# Designing a minibinder against the Prp3 C-terminal domain

The target is a small nuclear ribonucleoprotein Prp3 C-terminal domain-containing protein from Protostomia: MGVHVAVYRVKDLFECASAKFKVEANASQLHMTGTVALHRGCCVVVVEGGPKQHAKYKRLMLHRIKWEEDMVKDADGSDVPNSCSLVWEGTVQQRAFGDMKFKVFAIEKQARAHFQSHRVEQYWDLAYSGAVLSQAD

The starting binder has 88 residues: MSLLATLRFVYRGRPVTEADLRDPGSPRGRELRRAARAGRRFLARIRSASPEELREIARRYPGSPEIAARILIAYYVAEAERRQRAAR

Backbone model:
């Protein structure tokens, strides 16, 4: 048995206090570990835990939070609907993170280094490449 | 457990299996390694790109599922190769 991991990309989680609260509070209440990396145009939420907890967290991220009801700034300053997508899920042998903390990175390389220092840079790469490819939206 | 333990990934109409990822000599194994190299090249490009270059990339490849798949394959191939080295 391993640790189930889910990686979500959120277009903007800088100014959405209600969403930020729900993201952290639900991870804590479900006893999930993880991280939140805030970068303009590409915010990443990683949660680690059991399958039952992941089912509840997925409902939160993809259905209960109505991301598209908020207009946010894209990386180039355009107003677009907010969004959240599940970019990867899988099972790993060990947790990479502790209790969920929000970290802000002005520079993409610093955001990637955060994940690299935990030996999970693929989480960032999958999310960021998707953010780059969807900038025109 | 590893990235490969729950592999449920289809690429170009066929399942991606651990056997394919570990076999560089088969047609499918070669195809996956080509995809992996392309994924790694794309990651390197976006990491070194200026903001203007990133906008051009987005215009040329809007929402490309193929590029996302290649990046994922790159990590799966790397994991499979790592496991083979550890088993020797």
């Amino acid at each position: 048995m391993g640790v189930h991991v889910a990686v979500y990309r959120v277009k903007d989680l800088f100014e959405c206090a209600s969403a930020k609260f729900k993201v952290e509070a639900n991870a804590s209440q479900l006893h999930m570990t993880g991280t939140v990396a805030l970068h303009r145009g590409c915010c990443v939420v990683v949660v680690e835990g059991g399958p039952k907890q992941h089912a509840k967290y997925k409902r939160l991220m993809l259905h209960r939070i109505k991301w598209e009801e908020d207009m946010v700034k894209d990386a180039d300053g355009s107003d677009v609907p907010n969004s959240c997508s599940l970019v990867w899920e899988g099972t790993v042998q060990q947790r990479a993170f502790g209790d969920m903390k929000f970290k802000v990175f002005a520079i993409e390389k610093q955001a990637r280094a955060h994940f690299q220092s935990h030996r999970v840079e693929q989480y960032w790469d999958l999310a960021y490449s998707g953010a780059v490819l969807s900038q025109a939206d | 457990m590893s990235l490969l333990a729950t592999l449920r990934f289809v690429y170009r109409g066929r399942p991606v299996t651990e056997a394919d990822l570990r076999d560089p000599g088969s047609p499918r194994g070669r195809e996956l390694r080509r995809a992996a190299r392309a994924g790694r090249r794309f990651l390197a490009r976006i990491r070194s790109a200026s903001p203007e270059e990133l906008r051009e990339i987005a215009r040329r490849y809007p929402g490309s599922p193929e590029i996302a798949a290649r990046i994922l394959i790159a990590y799966y191939v790397a994991e499979a190769e790592r496991r083979q080295r550890a088993a020797r």

The site centers on the target's helical stretch from Gln122 to Leu133, with Trp88 on a nearby strand. Binder helices 2, 3 and 4 lie against it. All structures and binding effects here are model predictions, not experimental findings.

Each mutant carries one replacement and is compared with the parent, the best design so far. Only a predicted improvement is carried forward.

## Binder helices 2 and 3

The L54P mutant is predicted to underperform the parent. Binder Leu54 packs against target Val132, whereas proline touches Gln135 instead. Proline lacks a backbone NH and may distort helix 3, which new contacts from binder Phe42 and Ile57 apparently cannot offset.

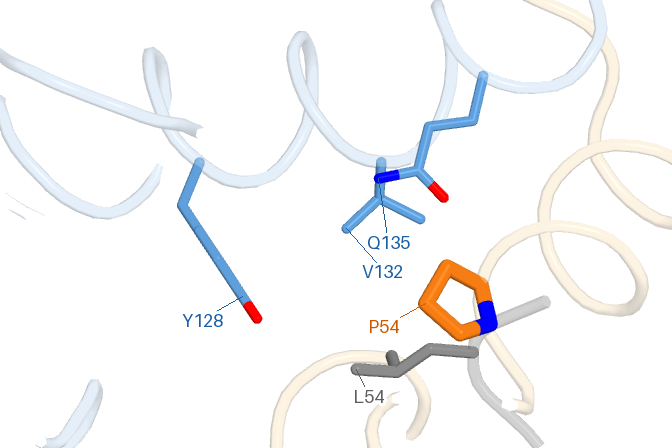
L54P near target Tyr128, Val132 and Gln135, with the old side chain gray, the new one orange and target residues blue. These views use one predicted model apiece and draw its polar contacts as dashes; the text follows the consensus of the predictions, so the two can differ.

R55Y seems, in the model, to hurt binding severely. Binder Arg55 only grazes target Gln135, yet with tyrosine the complex has no reliable arrangement. So small a contact does not explain the loss.

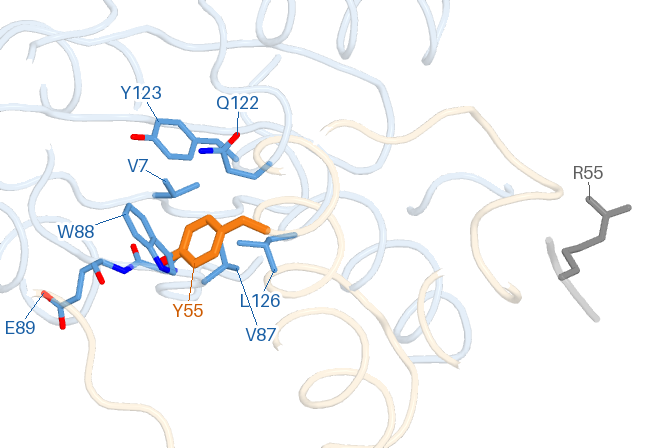
R55Y laid onto the parent's pose, with target residues including Trp88, Gln122 and Leu126.

In the R55F mutant, predicted recognition of the target is far poorer than in the parent. Again no dependable pose emerges. Tyrosine's hydroxyl is therefore unlikely to be the problem; an aromatic ring, or losing arginine's charge, may be.

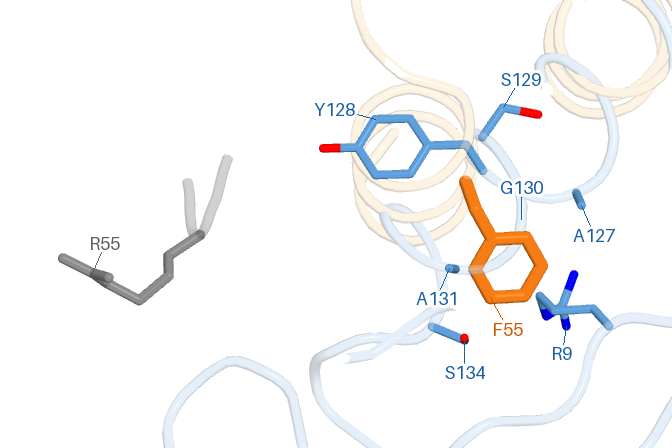
R55F laid onto the parent's pose, with target residues including Tyr128, Ser129 and Ser134.

With I46V, the binder is expected to bind more weakly than the parent. Binder Ile46 rests on target Tyr128, Ser129 and Val132. Valine, one carbon smaller, loses Ser129 and the pose shifts, suggesting a need for close fit.

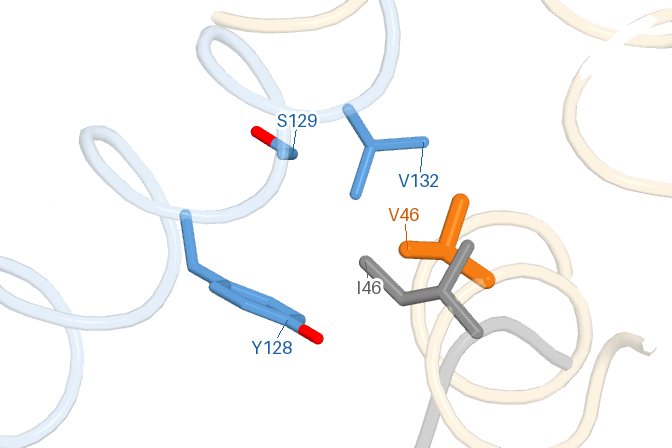
I46V beside target Tyr128, Ser129 and Val132.

The F42I mutant falls far below the parent in predicted binding. Binder Phe42 packs against target Leu133, while isoleucine leaves the docking uncertain. The ring may support the binder's own core as well as the interface.

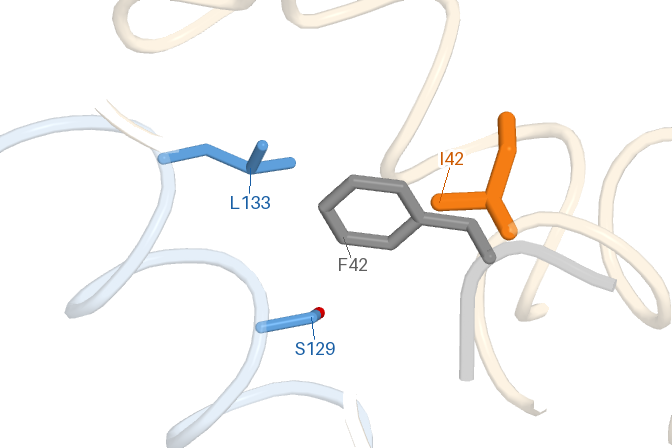
F42I beside target Ser129 and Leu133.

## Binder helices 4 and 3

Y75H is predicted to help binding and joins the parent. Binder Tyr75 packs against target Gln122 and Asp125, hydrogen-bonding to the latter. The smaller histidine stays against Gln122 and hydrogen-bonds to it and to Glu121. Salt bridges also appear from binder Arg47 to target Glu108 and from binder Glu79 to target Arg119, so the benefit may be spread across this polar patch.

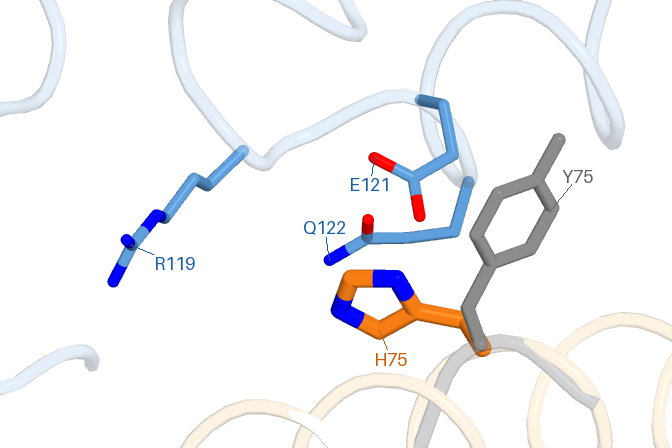
Y75H near target Arg119, Glu121 and Gln122, with the old binder laid onto the new pose.

In the A58M mutant, modelled recognition is much poorer than in the parent. Binder Ala58 sits against target Leu133 and Ala136. Methionine contacts Ser129 instead, the pose moves, and binder Ile46 loses target Val132. There is probably too little room for a long side chain.

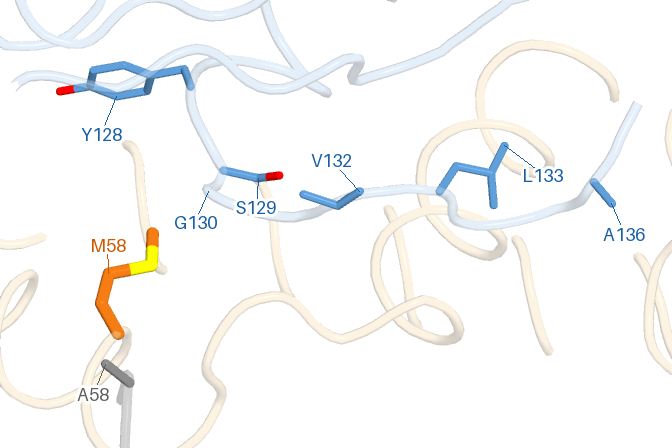
A58M among target residues including Ser129, Leu133 and Ala136.

The H75N binder is computed to bind more weakly than the parent. Asparagine still touches target Gln122, but trades histidine's hydrogen bonds to Glu121 and Gln122 for bonding to Asp125, as tyrosine did. The choice of partner seems to matter more than polarity alone.

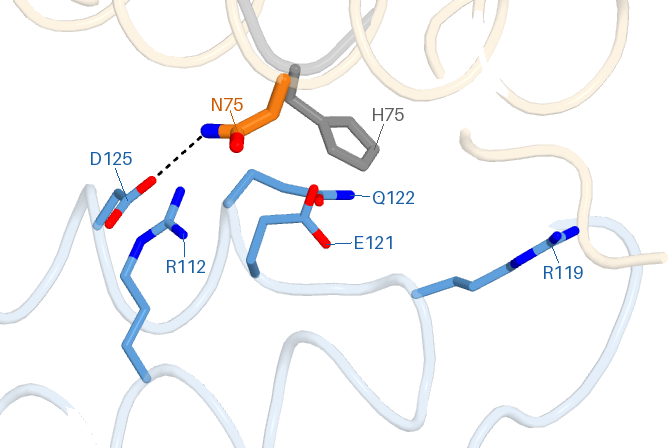
H75N near target Glu121, Gln122 and Asp125.

## The N-terminal loop and the helical face

The L7Q mutant is predicted to outperform the parent and takes its place. Binder Leu7 has no lasting target contact, while glutamine's amide hydrogen-bonds to the backbone of target Thr91, plausibly tethering the loop. Elsewhere, binder Ile57 gains target Leu133 and binder Ile46 loses target Val132.

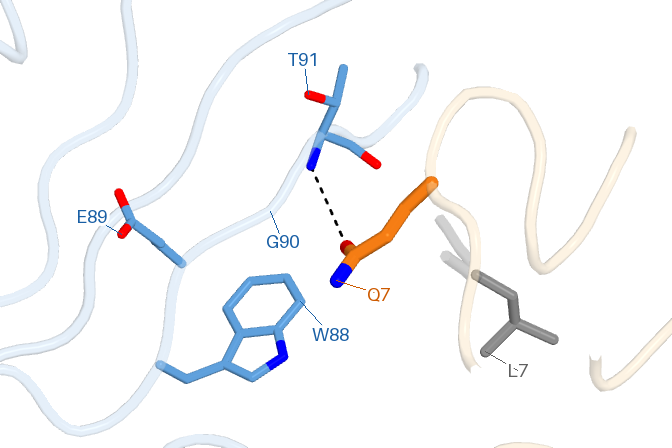
L7Q beside target Trp88 through Thr91, with the old binder laid onto the new pose.

L54R looks roughly binding-neutral in the model and is not kept. Unlike proline, arginine suits a helix and preserves the packing on target Val132, adding a hydrogen bond to Tyr128. Losses elsewhere, including the salt bridge from binder Arg47 to target Asp125, may cancel the gains.

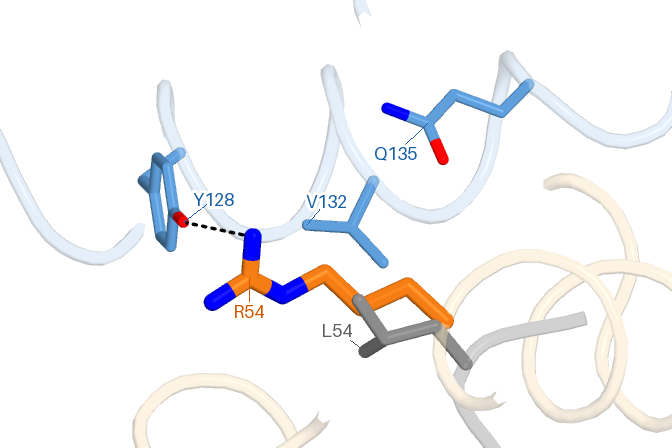
L54R near target Tyr128, Val132 and Gln135.

In the T6R mutant, predicted recognition is poorer than in the parent. Binder Thr6 packs against target Thr91, which arginine hardly reaches. A compact side chain probably lies better against this strand than a long, flexible one.

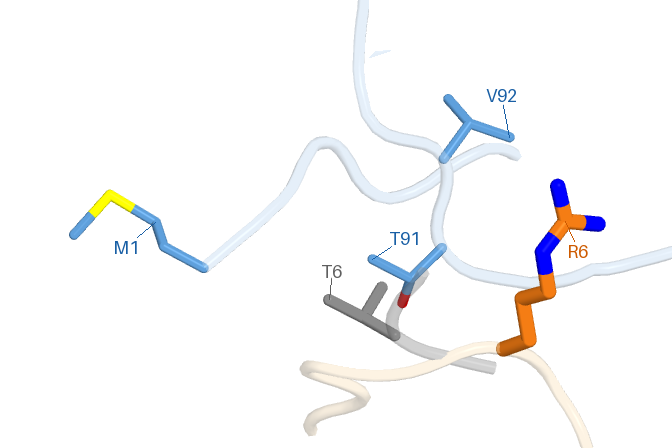
T6R near target Met1, Thr91 and Val92.

With A68F, binding is expected to be weaker than the parent's. Binder Ala68 only brushes target Leu126, whereas phenylalanine packs on Leu126 and Gly130. However, the pose shifts and binder Leu72 leaves target Trp88 and Gln122, so the ring may act as a wedge.

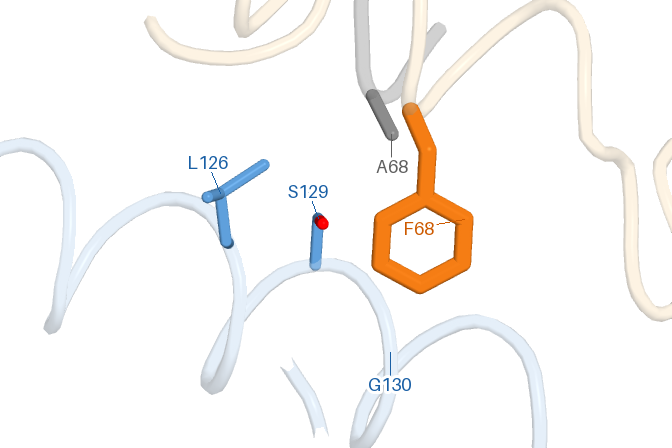
A68F beside target Leu126, Ser129 and Gly130.

## Binder helices 2 and 4

The I46F mutant is predicted to underperform the parent by a wide margin. In this parent, binder Ile46 contacts target Ser129. Phenylalanine also reaches Val132, but the binder shifts, its Leu72 losing target Trp88 and its His75 losing the bond to target Glu121. The ring is probably too bulky.

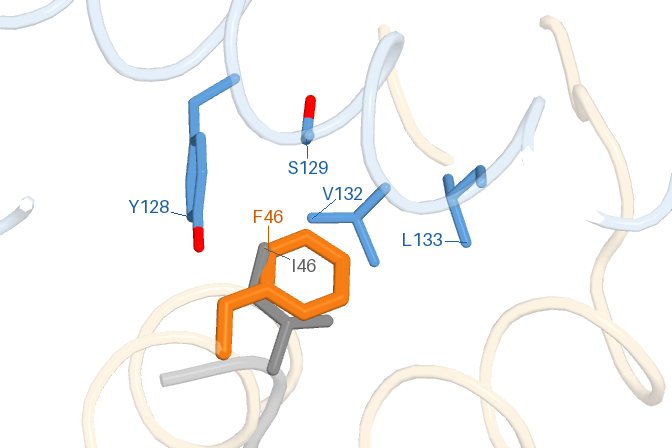
I46F beside target Tyr128, Ser129, Val132 and Leu133.

E79Y appears to hurt modelled binding greatly. Binder Glu79 lies only loosely against target Arg119 in this parent, and tyrosine finds no stable partner. The bond from binder His75 to target Glu121 also disappears. An acid near Arg119 may help position helix 4 even without close contact.

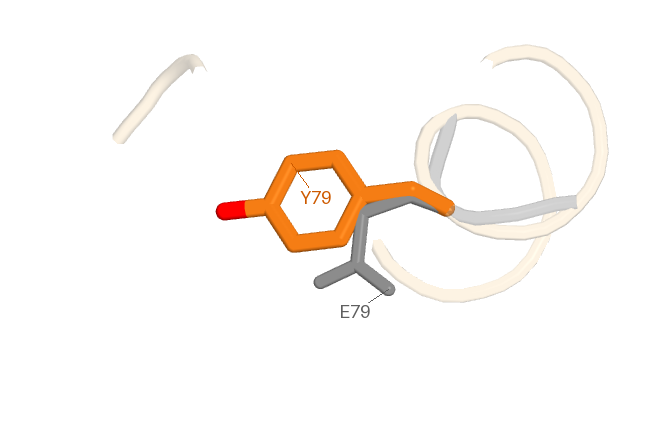
E79Y with the old binder laid onto the new pose and no target residue near enough to draw.

In the I46L mutant, computed recognition is poorer than in the parent. Leucine touches target Ser129 just as isoleucine does, so the contacts offer no explanation. Together with valine and phenylalanine, it suggests that both size and branching matter here.

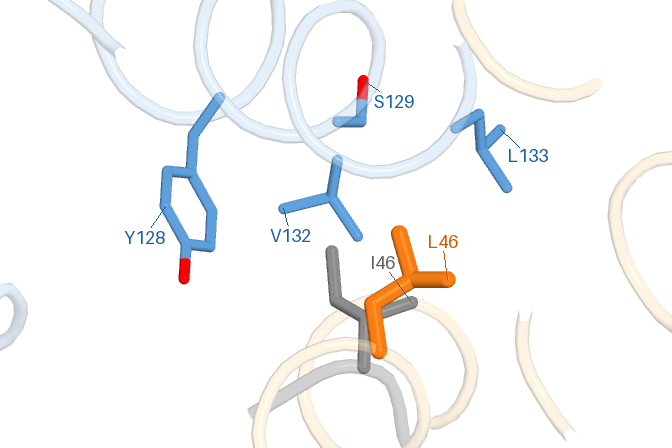
I46L beside target Tyr128, Ser129, Val132 and Leu133.

The R47Y binder is predicted to bind about as strongly as the parent, which stays. Binder Arg47 forms salt bridges with target Glu108 and Asp125 but sits near the like charge of Arg112. Tyrosine packs on these residues and Tyr128, and hydrogen-bonds to Asp125. Added packing and less repulsion plausibly balance the lost bridges.

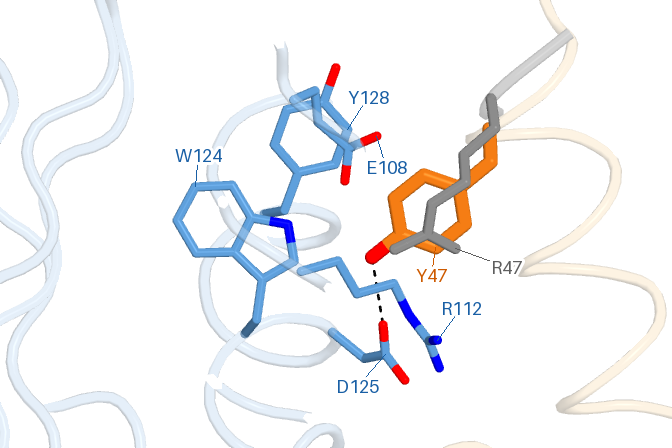
R47Y among target Glu108, Arg112, Trp124, Asp125 and Tyr128.

## The charged rims of the site

The P62R mutant outperforms the parent in predicted binding and is carried forward. Binder Pro62, in a loop, makes no persistent target contact. Arginine hydrogen-bonds to the backbone of target Leu133 and forms a salt bridge with Asp137. A positive charge suits the exposed carbonyls at a helix's end, and this likely outweighs binder Phe42 losing target Leu133.

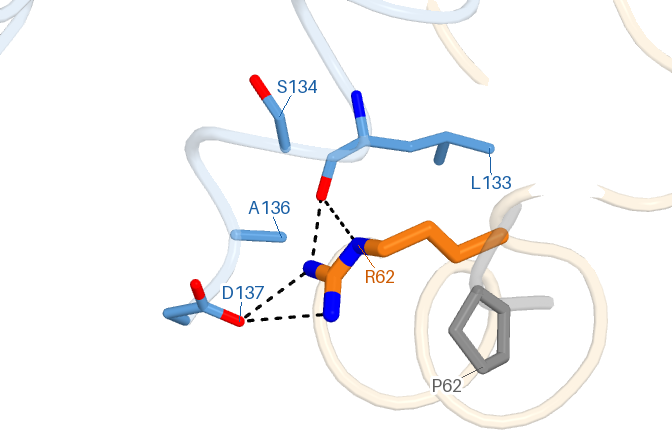
P62R near target Leu133, Ser134, Ala136 and Asp137.

R82Y is predicted to hurt binding. Binder Arg82 packs against target Arg119 despite their like charges, while tyrosine scarcely touches it. Removing the repulsion apparently does not repay the lost packing, even though binder Phe42 regains target Leu133.

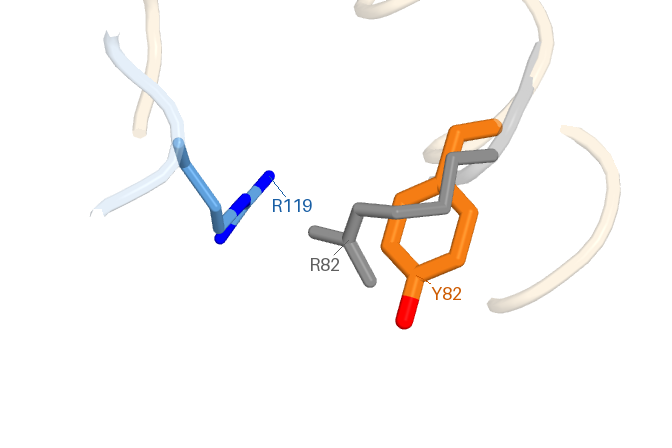
R82Y beside target Arg119.

## The assembled interface

The best design combines Y75H, L7Q and P62R: MSLLATQRFVYRGRPVTEADLRDPGSPRGRELRRAARAGRRFLARIRSASPEELREIARRYRGSPEIAARILIAHYVAEAERRQRAAR

It is predicted to bind far better than the start, with a confidently modelled interface. In this complex, binder Gln7 packs on target Gly90, and binder Thr6 supplies the hydrogen bond to the target's Thr91 backbone.

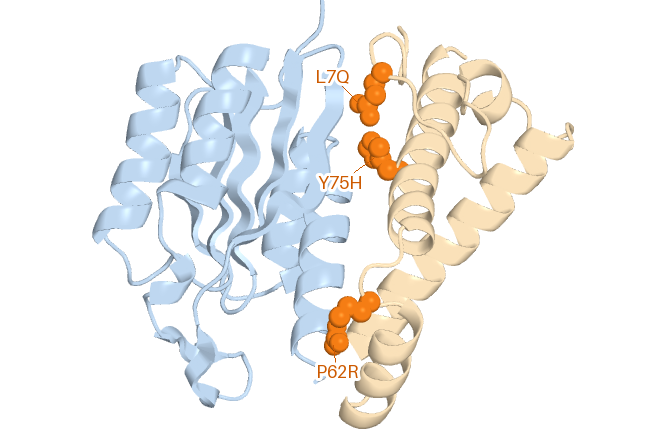
The final complex, with the target pale blue, the binder pale orange and side chains that differ from the start as orange spheres.

The predictions favor closely fitted, largely nonpolar packing along the target helix. Binder Leu43, Ile71 and Leu72 cover target Asp125, Leu126 and Trp88, while binder Ile46, Leu54, Ile57 and Ala58 cover target Ser129, Val132 and Leu133. On the binder, isoleucine is preferred at 46, phenylalanine at 42, and small side chains at 58 and 68.

Around that center, the predictions favor polar binder residues with suitable target partners: His75 for Glu121 and Gln122, Arg62 for the Leu133 backbone and Asp137, Thr6 and Gln7 for the strand at Thr91, and Glu79 for Arg119. Binder position 47 accepts arginine or tyrosine, and 54 accepts leucine or arginine. The replacements to avoid in the binder are proline at 54, arginine at 6, extra bulk at 46, 58 or 68, and aromatic rings at 55, 79 or 82.